Side-chain swaps in a nanobody against an HPt domain-containing protein

The target was an HPt domain-containing protein from Gammaproteobacteria, or possibly one domain of it: MLTTFSLYNQSTIYTGLPKDDLLMSALNLALLQELREFMEEDVFILVDEFELDTQARLDCLEKAIENKDAETLRTIAHTMKGGAAALGAENLSQHFRGLELRGRDASFQEIEQDFSNAKRCFAEAMRQIRGWLAQPL

The starting binder was a nanobody (VHH): EVQLVESGGGLVQPGRSLTLSCAASGFTISNLFSGWYRQAPGKQRELVAAIPNEKILYADSVKGRFTISRDNAKNSIYLQMNSLRPEDTALYYCAAFPVQRIAKTYWGQGTQVTVSS

Predicted structure:
């Protein structure tokens, strides 16, 4: 009775909602739509670059955690928080804020769970953003 | 050091005006996507006004009341807010990013605007 219950028992997601409603609640779709309208075709480039940059920074975070490098953890997570927020990935941004605070406080106890959750949230956010962008304006 | 610093927020009565300023330091704001965002308590952040390239775009809820401008010589952007309404109450953020690098978005700390009826 375990990890799947804990995953869905986070305060943002409950059973009983249609999948489309869950996707909308996981992203700031209004902000993403505004960005898409402002940027037109360039929004696809933004999303591609965001994904590549974020994956590379996650690799750097993993090393900072392994080395207990609090300043690197704080600095990289701060940047990732800002990029996620700008793209409307609000839950993802909050996971990176959590890692930023860990770095600020030099708090590494049980941090692997926080990092694993951030990686899973990133993968889910990218799947949702690209699914949404695949629809015509 | 790279910063965006907002100023000009405050408490005002409905129907009044405020001007928000956002000064950039440590980088040049020209040719970036530059804009104003806001977030009201319990709501998601929304894009209010932006200068993407040569256009100026506004959210429908503020058209005709708000004006965004950029002064490249002062490395700043501004938001003139007229005919303020209680629903304009929010924390207002300035943000900018290079066109292809949203992961490198610079954010200000935000300035509070409260419209009390």
């Amino acid at each position: 009775m375990l990890t799947t219950f804990s995953l869905y028992n986070q305060s943002t997601i409950y059973t009983g909602l249609p999948k489309d409603d869950l996707l909308m609640s996981a992203l700031n779709l209004a902000l993403l739509q505004e960005l898409r309208e402002f940027m037109e075709e360039d929004v696809f480039i933004l999303v591609d670059e965001f994904e590549l940059d974020t994956q590379a920074r996650l690799d750097c975070l993993e090393k900072a955690i392994e080395n207990k490098d609090a300043e690197t953890l704080r600095t990289i997570a701060h940047t990732m928080k800002g990029g996620a927020a700008a793209l409307g990935a609000e839950n993802l941004s909050q996971h990176f804020r959590g890692l930023e605070l860990r770095g600020r406080d030099a708090s590494f106890q049980e941090i692997e769970q926080d990092f694993s959750n951030a990686k899973r949230c990133f993968a889910e956010a990218m799947r949702q953003i690209r699914g949404w962008l695949a629809q015509p304006l | 050091e790279v910063q965006l610093v907002e100023s000009g927020g405050g408490l005002v009565q409905p129907g009044r005006s405020l001007t928000l300023s956002c000064a950039a330091s440590g980088f040049t704001i020209s040719n970036l996507f530059s804009g104003w965002y806001r977030q009201a308590p319990g709501k998601q952040r929304e894009l209010v006004a932006a200068i993407p390239n040569e256009k100026i775009l506004y959210a429908d809820s503020v058209k005709g009341r708000f004006t965004i401008s950029r002064d490249n010589a002062k490395n700043s952007i501004y938001l003139q807010m007229n005919s303020l309404r209680p629903e304009d109450t929010a924390l207002y953020y300035c943000a900018a990013f290079p066109v292809q690098r949203i992961a490198k978005t610079y954010w200000g700390q935000g300035t509070q605007v409260t419209v009390s009826s």

The site was mostly helical. Its nonpolar surface included target L31, L35, F38, M39, L46, F50, A86 and L87, with charges at E40, D53 and R57. Binder F33 in CDR1 and A50 and L57 in CDR2 gathered around target F38, while CDR3 lay against target L46, F50 and A86. Binder K55 and R101 formed salt bridges with target E40 and D53, respectively. Numbering is sequential along each chain and follows no antibody scheme.

All structures were computer models, and every effect on binding was predicted from them rather than measured. Each mutant was made from the running best, initially the starting design, and compared with it.

1. A103G, in CDR3, made the modelled interaction far weaker. Alanine had rested against target F50 and D53, and the glycine mutant could not be placed reliably on the target. Losing the methyl group probably removed useful packing and may have loosened the loop. The swap was not kept.

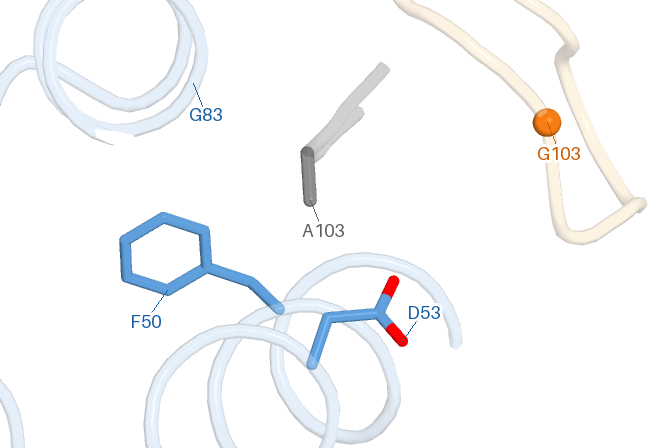
A103G laid onto the earlier design's pose, with the old side chain in gray, the new residue in orange and target F50, D53 and G83 in blue. Dashes in these pictures mark polar contacts in a single prediction; the description keeps to bonds found in a majority of the models.

2. With K55H, in CDR2, predicted affinity was much lower. Lysine had formed a salt bridge with target E40, whereas the mutant gave no dependable binding geometry. Histidine is shorter and mostly uncharged at neutral pH, so it was probably a poor partner for that carboxylate. Lysine stayed.

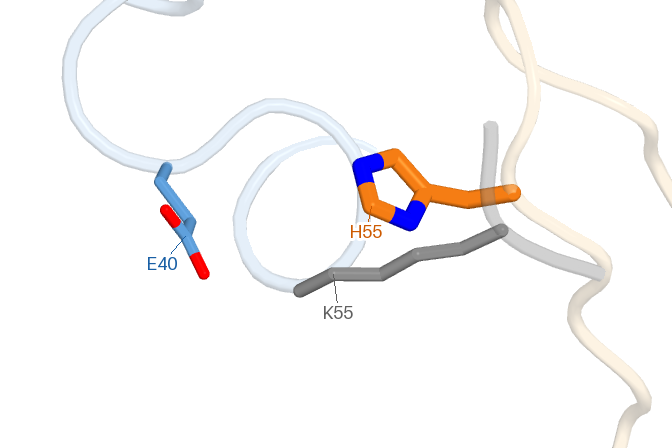
K55H superimposed on the earlier design's pose, beside target E40.

3. The predicted effect of A103Y was negative. How the mutant sat on the target was uncertain, but a phenol ring may have been too bulky for the space alanine occupied against target F50 and D53. The running best was unchanged.

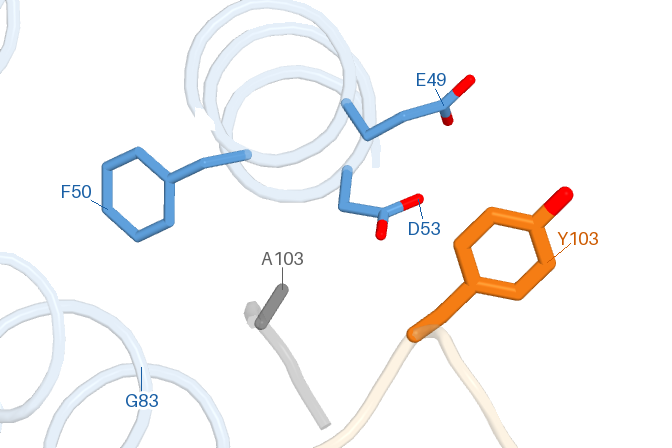
A103Y laid onto the earlier design's pose, with target E49, F50, D53 and G83.

4. I102L, in CDR3, lowered predicted affinity sharply. Isoleucine had nestled among target L46, F50, A86 and L87, and no trustworthy complex emerged with leucine. Because the two are isomers of similar hydrophobicity, the result suggested that shape mattered here, perhaps the branch close to the backbone. Isoleucine was retained.

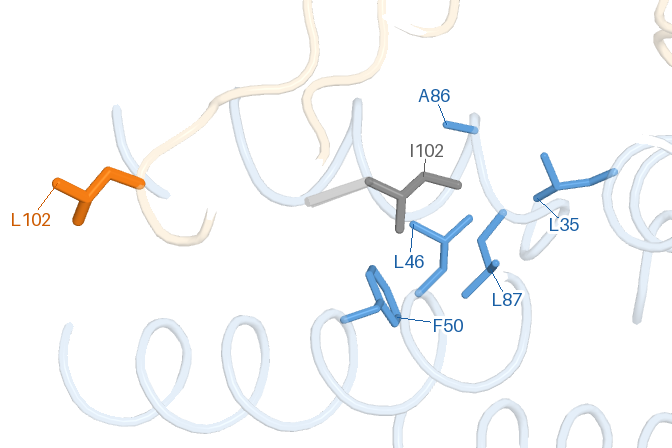
I102L overlaid on the earlier design's pose, among target L35, L46, F50, A86 and L87.

5. F33Y, in CDR1, had a strongly negative predicted effect. Phenylalanine had lain against target L35, F38 and M39, while the mutant's position remained unresolved. Tyrosine adds only a hydroxyl, which may have been costly to bury among nonpolar side chains. The swap was dropped.

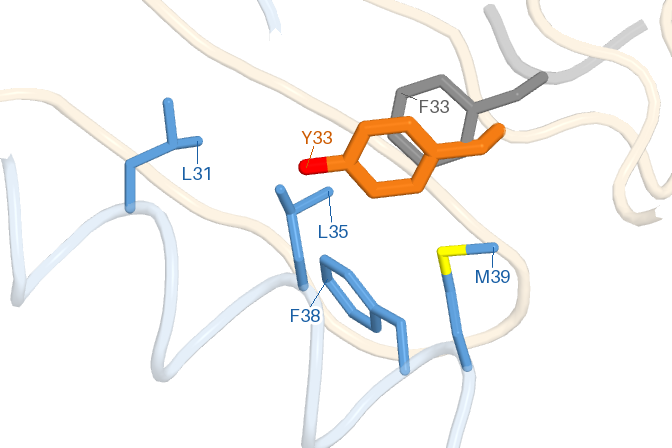
F33Y with target L31, L35, F38 and M39.

6. The modelled interaction got weaker with F97L, in CDR3. The phenyl ring had touched target L46, and the model could not settle on a placement for the mutant. Leucine is also nonpolar, but it probably lacked the reach or flat surface of the ring. Phenylalanine remained.

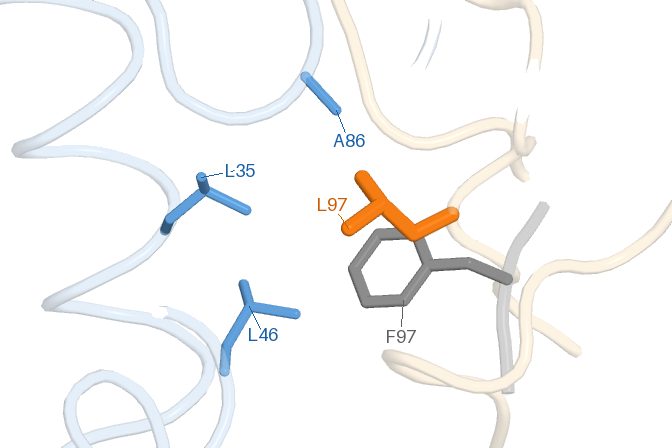
F97L with target L35, L46 and A86.

7. For A103W, predicted affinity was lower. No reliable arrangement showed what became of alanine's contacts with target F50 and D53. Like tyrosine, tryptophan did less harm than glycine, perhaps because a ring offered some packing to offset its awkward bulk. The starting design was still the running best.

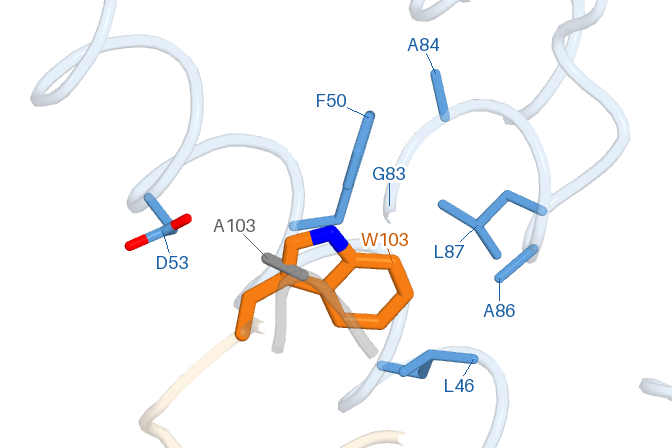
A103W amid target residues including L46, F50, D53 and A86.

8. Q100R, in CDR3, made the modelled interaction stronger. Arginine preserved glutamine's contact with target I45 and added a salt bridge to target D42, although binder L47 lost its contact with target F38. The gain plausibly came from a long side chain that could pack with its stem and pair charges with its tip. This mutant became the running best.

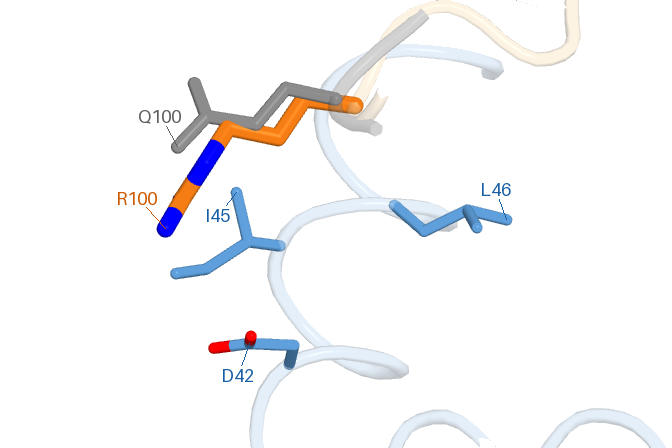
Q100R with target D42, I45 and L46.

9. L57F, in CDR2, left predicted affinity about the same. Leucine had leaned on target F38, and phenylalanine did so too while also reaching target E34. The position appeared to tolerate a larger nonpolar group without profiting from the extra contact, and the swap was not carried forward.

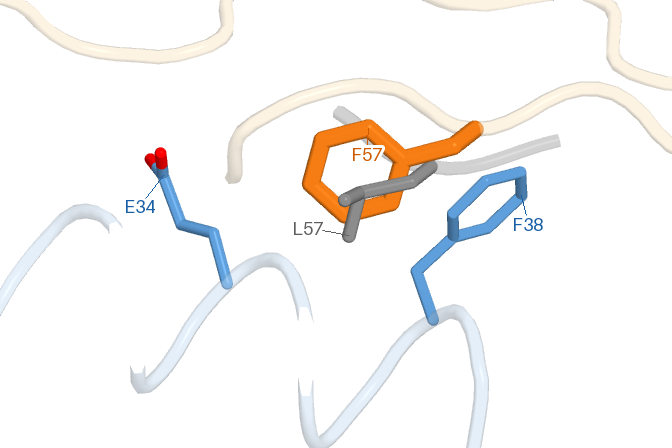
L57F beside target E34 and F38.

10. With K104Q, in CDR3, the predicted effect was positive. Lysine had held its charge close to the similarly charged target R57, whereas neutral glutamine only grazed that residue. Relief of repulsion was the likely benefit, with a polar side chain still in place. The new running best carried Q100R and K104Q.

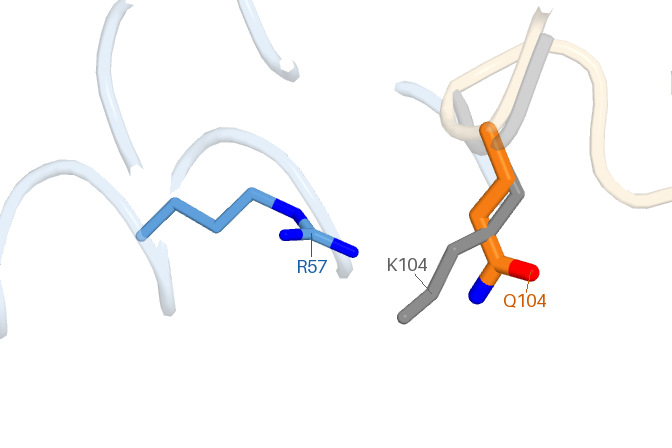
K104Q beside target R57.

11. Predicted affinity fell with I102V. Valine kept the contact with target L46 but lost those that isoleucine had made with target F50, A86 and L87. It branches like isoleucine but is a carbon shorter. Taken with the leucine mutant, this implied that both length and shape counted, and isoleucine stayed.

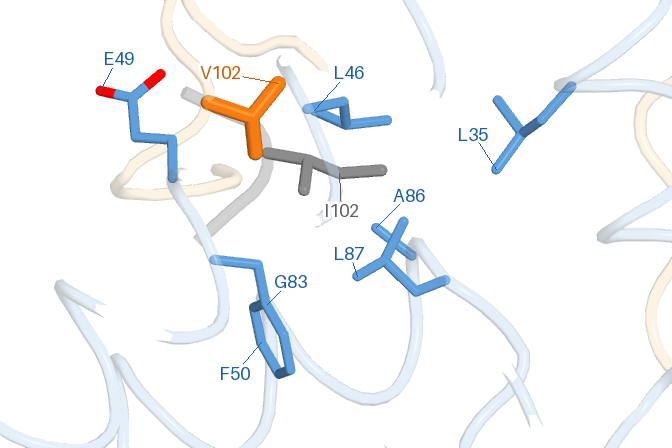
I102V among target residues including L46, F50, A86 and L87.

12. A50R, in CDR2, greatly weakened the modelled interaction. Alanine had sat against target F38, and the mutant had no convincing docked position. A long, charged side chain probably could not be accommodated where a methyl group had met an aromatic ring. The swap was set aside.

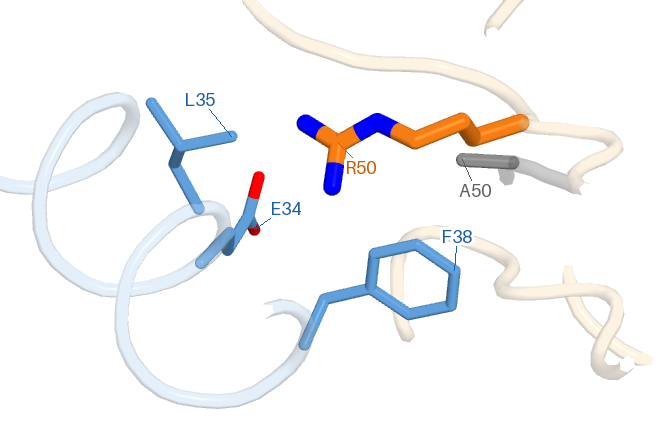
A50R with target E34, L35 and F38.

13. After F33M, predicted affinity was far lower. In the running best, phenylalanine had contacted target L35 and M39. Methionine met target F38 instead, and the salt bridge between binder K55 and target E40 disappeared. Together with the tyrosine mutant, this pointed to a need for a rigid, wholly nonpolar ring, which may also have helped to position CDR2. Phenylalanine was kept.

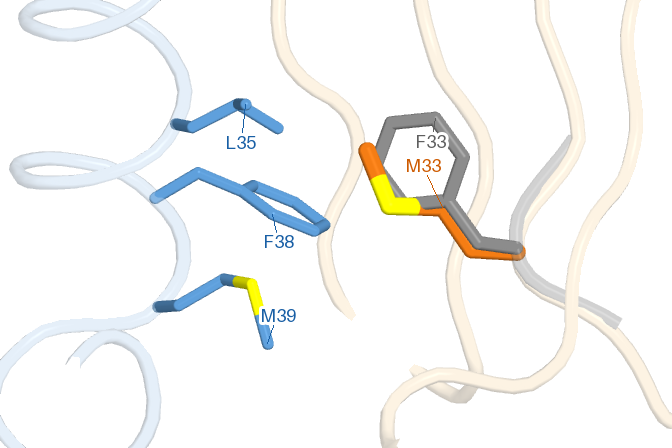
F33M with target L35, F38 and M39.

14. P52E, in CDR2, had a strongly positive predicted effect. Proline had only brushed target F38 and M39, whereas glutamate packed against F38. Binder K55 gained both side-chain packing with target F38 and a hydrogen bond to its backbone, and binder F97 reached target M39. Glutamate formed no salt bridge with the target, so the contacts revealed no role for its charge. Replacing the constrained proline may have let the loop settle closer. The swap joined Q100R and K104Q in the running best.

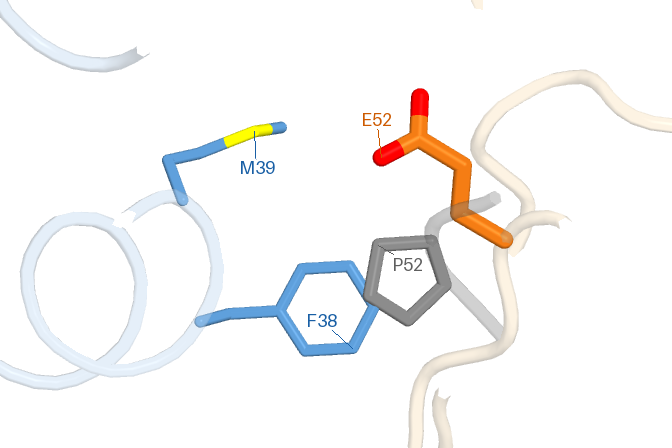
P52E beside target F38 and M39.

15. A103R left the modelled interaction much weaker. Arginine still touched target D53 but gave up alanine's contact with target F50. Binder R101 lost its salt bridge to target D53, along with its unfavorable closeness to target R57, and binder I102 came away from target A86. The long side chain seemed to displace its neighbors. With glycine, tyrosine and tryptophan also disfavored, the position appeared to suit a methyl group, and alanine stayed.

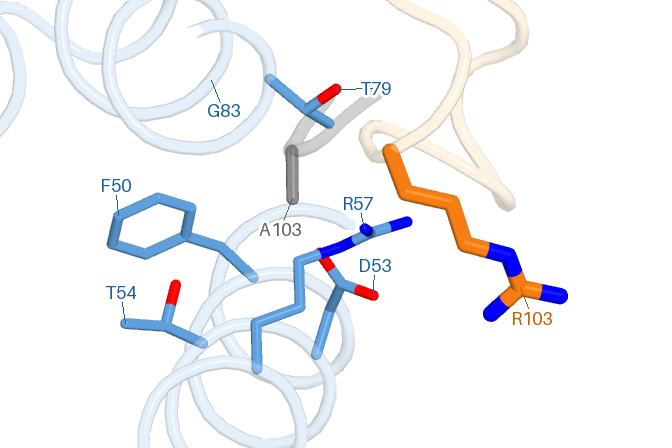
A103R amid target residues including F50, D53, T54 and R57.

The best design overall was mutant 14, which combined P52E, Q100R and K104Q. Its predicted affinity was far higher than that of the starting design, and its interface was modelled with confidence.

Its sequence was: EVQLVESGGGLVQPGRSLTLSCAASGFTISNLFSGWYRQAPGKQRELVAAIENEKILYADSVKGRFTISRDNAKNSIYLQMNSLRPEDTALYYCAAFPVRRIAQTYWGQGTQVTVSS

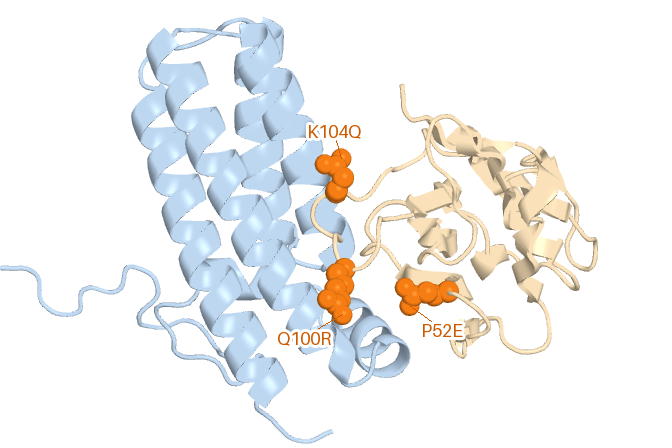
The whole final complex, with the target in pale blue, the binder in pale orange and the side chains from P52E, Q100R and K104Q as orange spheres.

Against this target, the predictions favored a closely fitted nonpolar core. That meant phenylalanine at binder position 33 against target L35, F38 and M39, and at binder 97 against target M39 and L46. It also meant isoleucine at binder 102 among target L46, F50, A86 and L87, and alanine at binder 103 against target F50 and D53. Binder framework residues, including Y37 and W107, extended the interface but were not varied.

Around that core, the predictions favored lysine at binder 55 for target E40, glutamate over proline at binder 52 beside target F38, and neutral glutamine at binder 104, which hydrogen-bonded to target R57 in the final model. Arginine was preferred at binder 100 over target I45, although its salt bridge to target D42 was absent from that model. Binder 57 accepted either leucine or phenylalanine. The changes to avoid in the binder, by prediction, were glycine or bulky residues at 103, arginine at 50, histidine at 55, a positive charge at 104, and even conservative-looking swaps at 33, 97 and 102.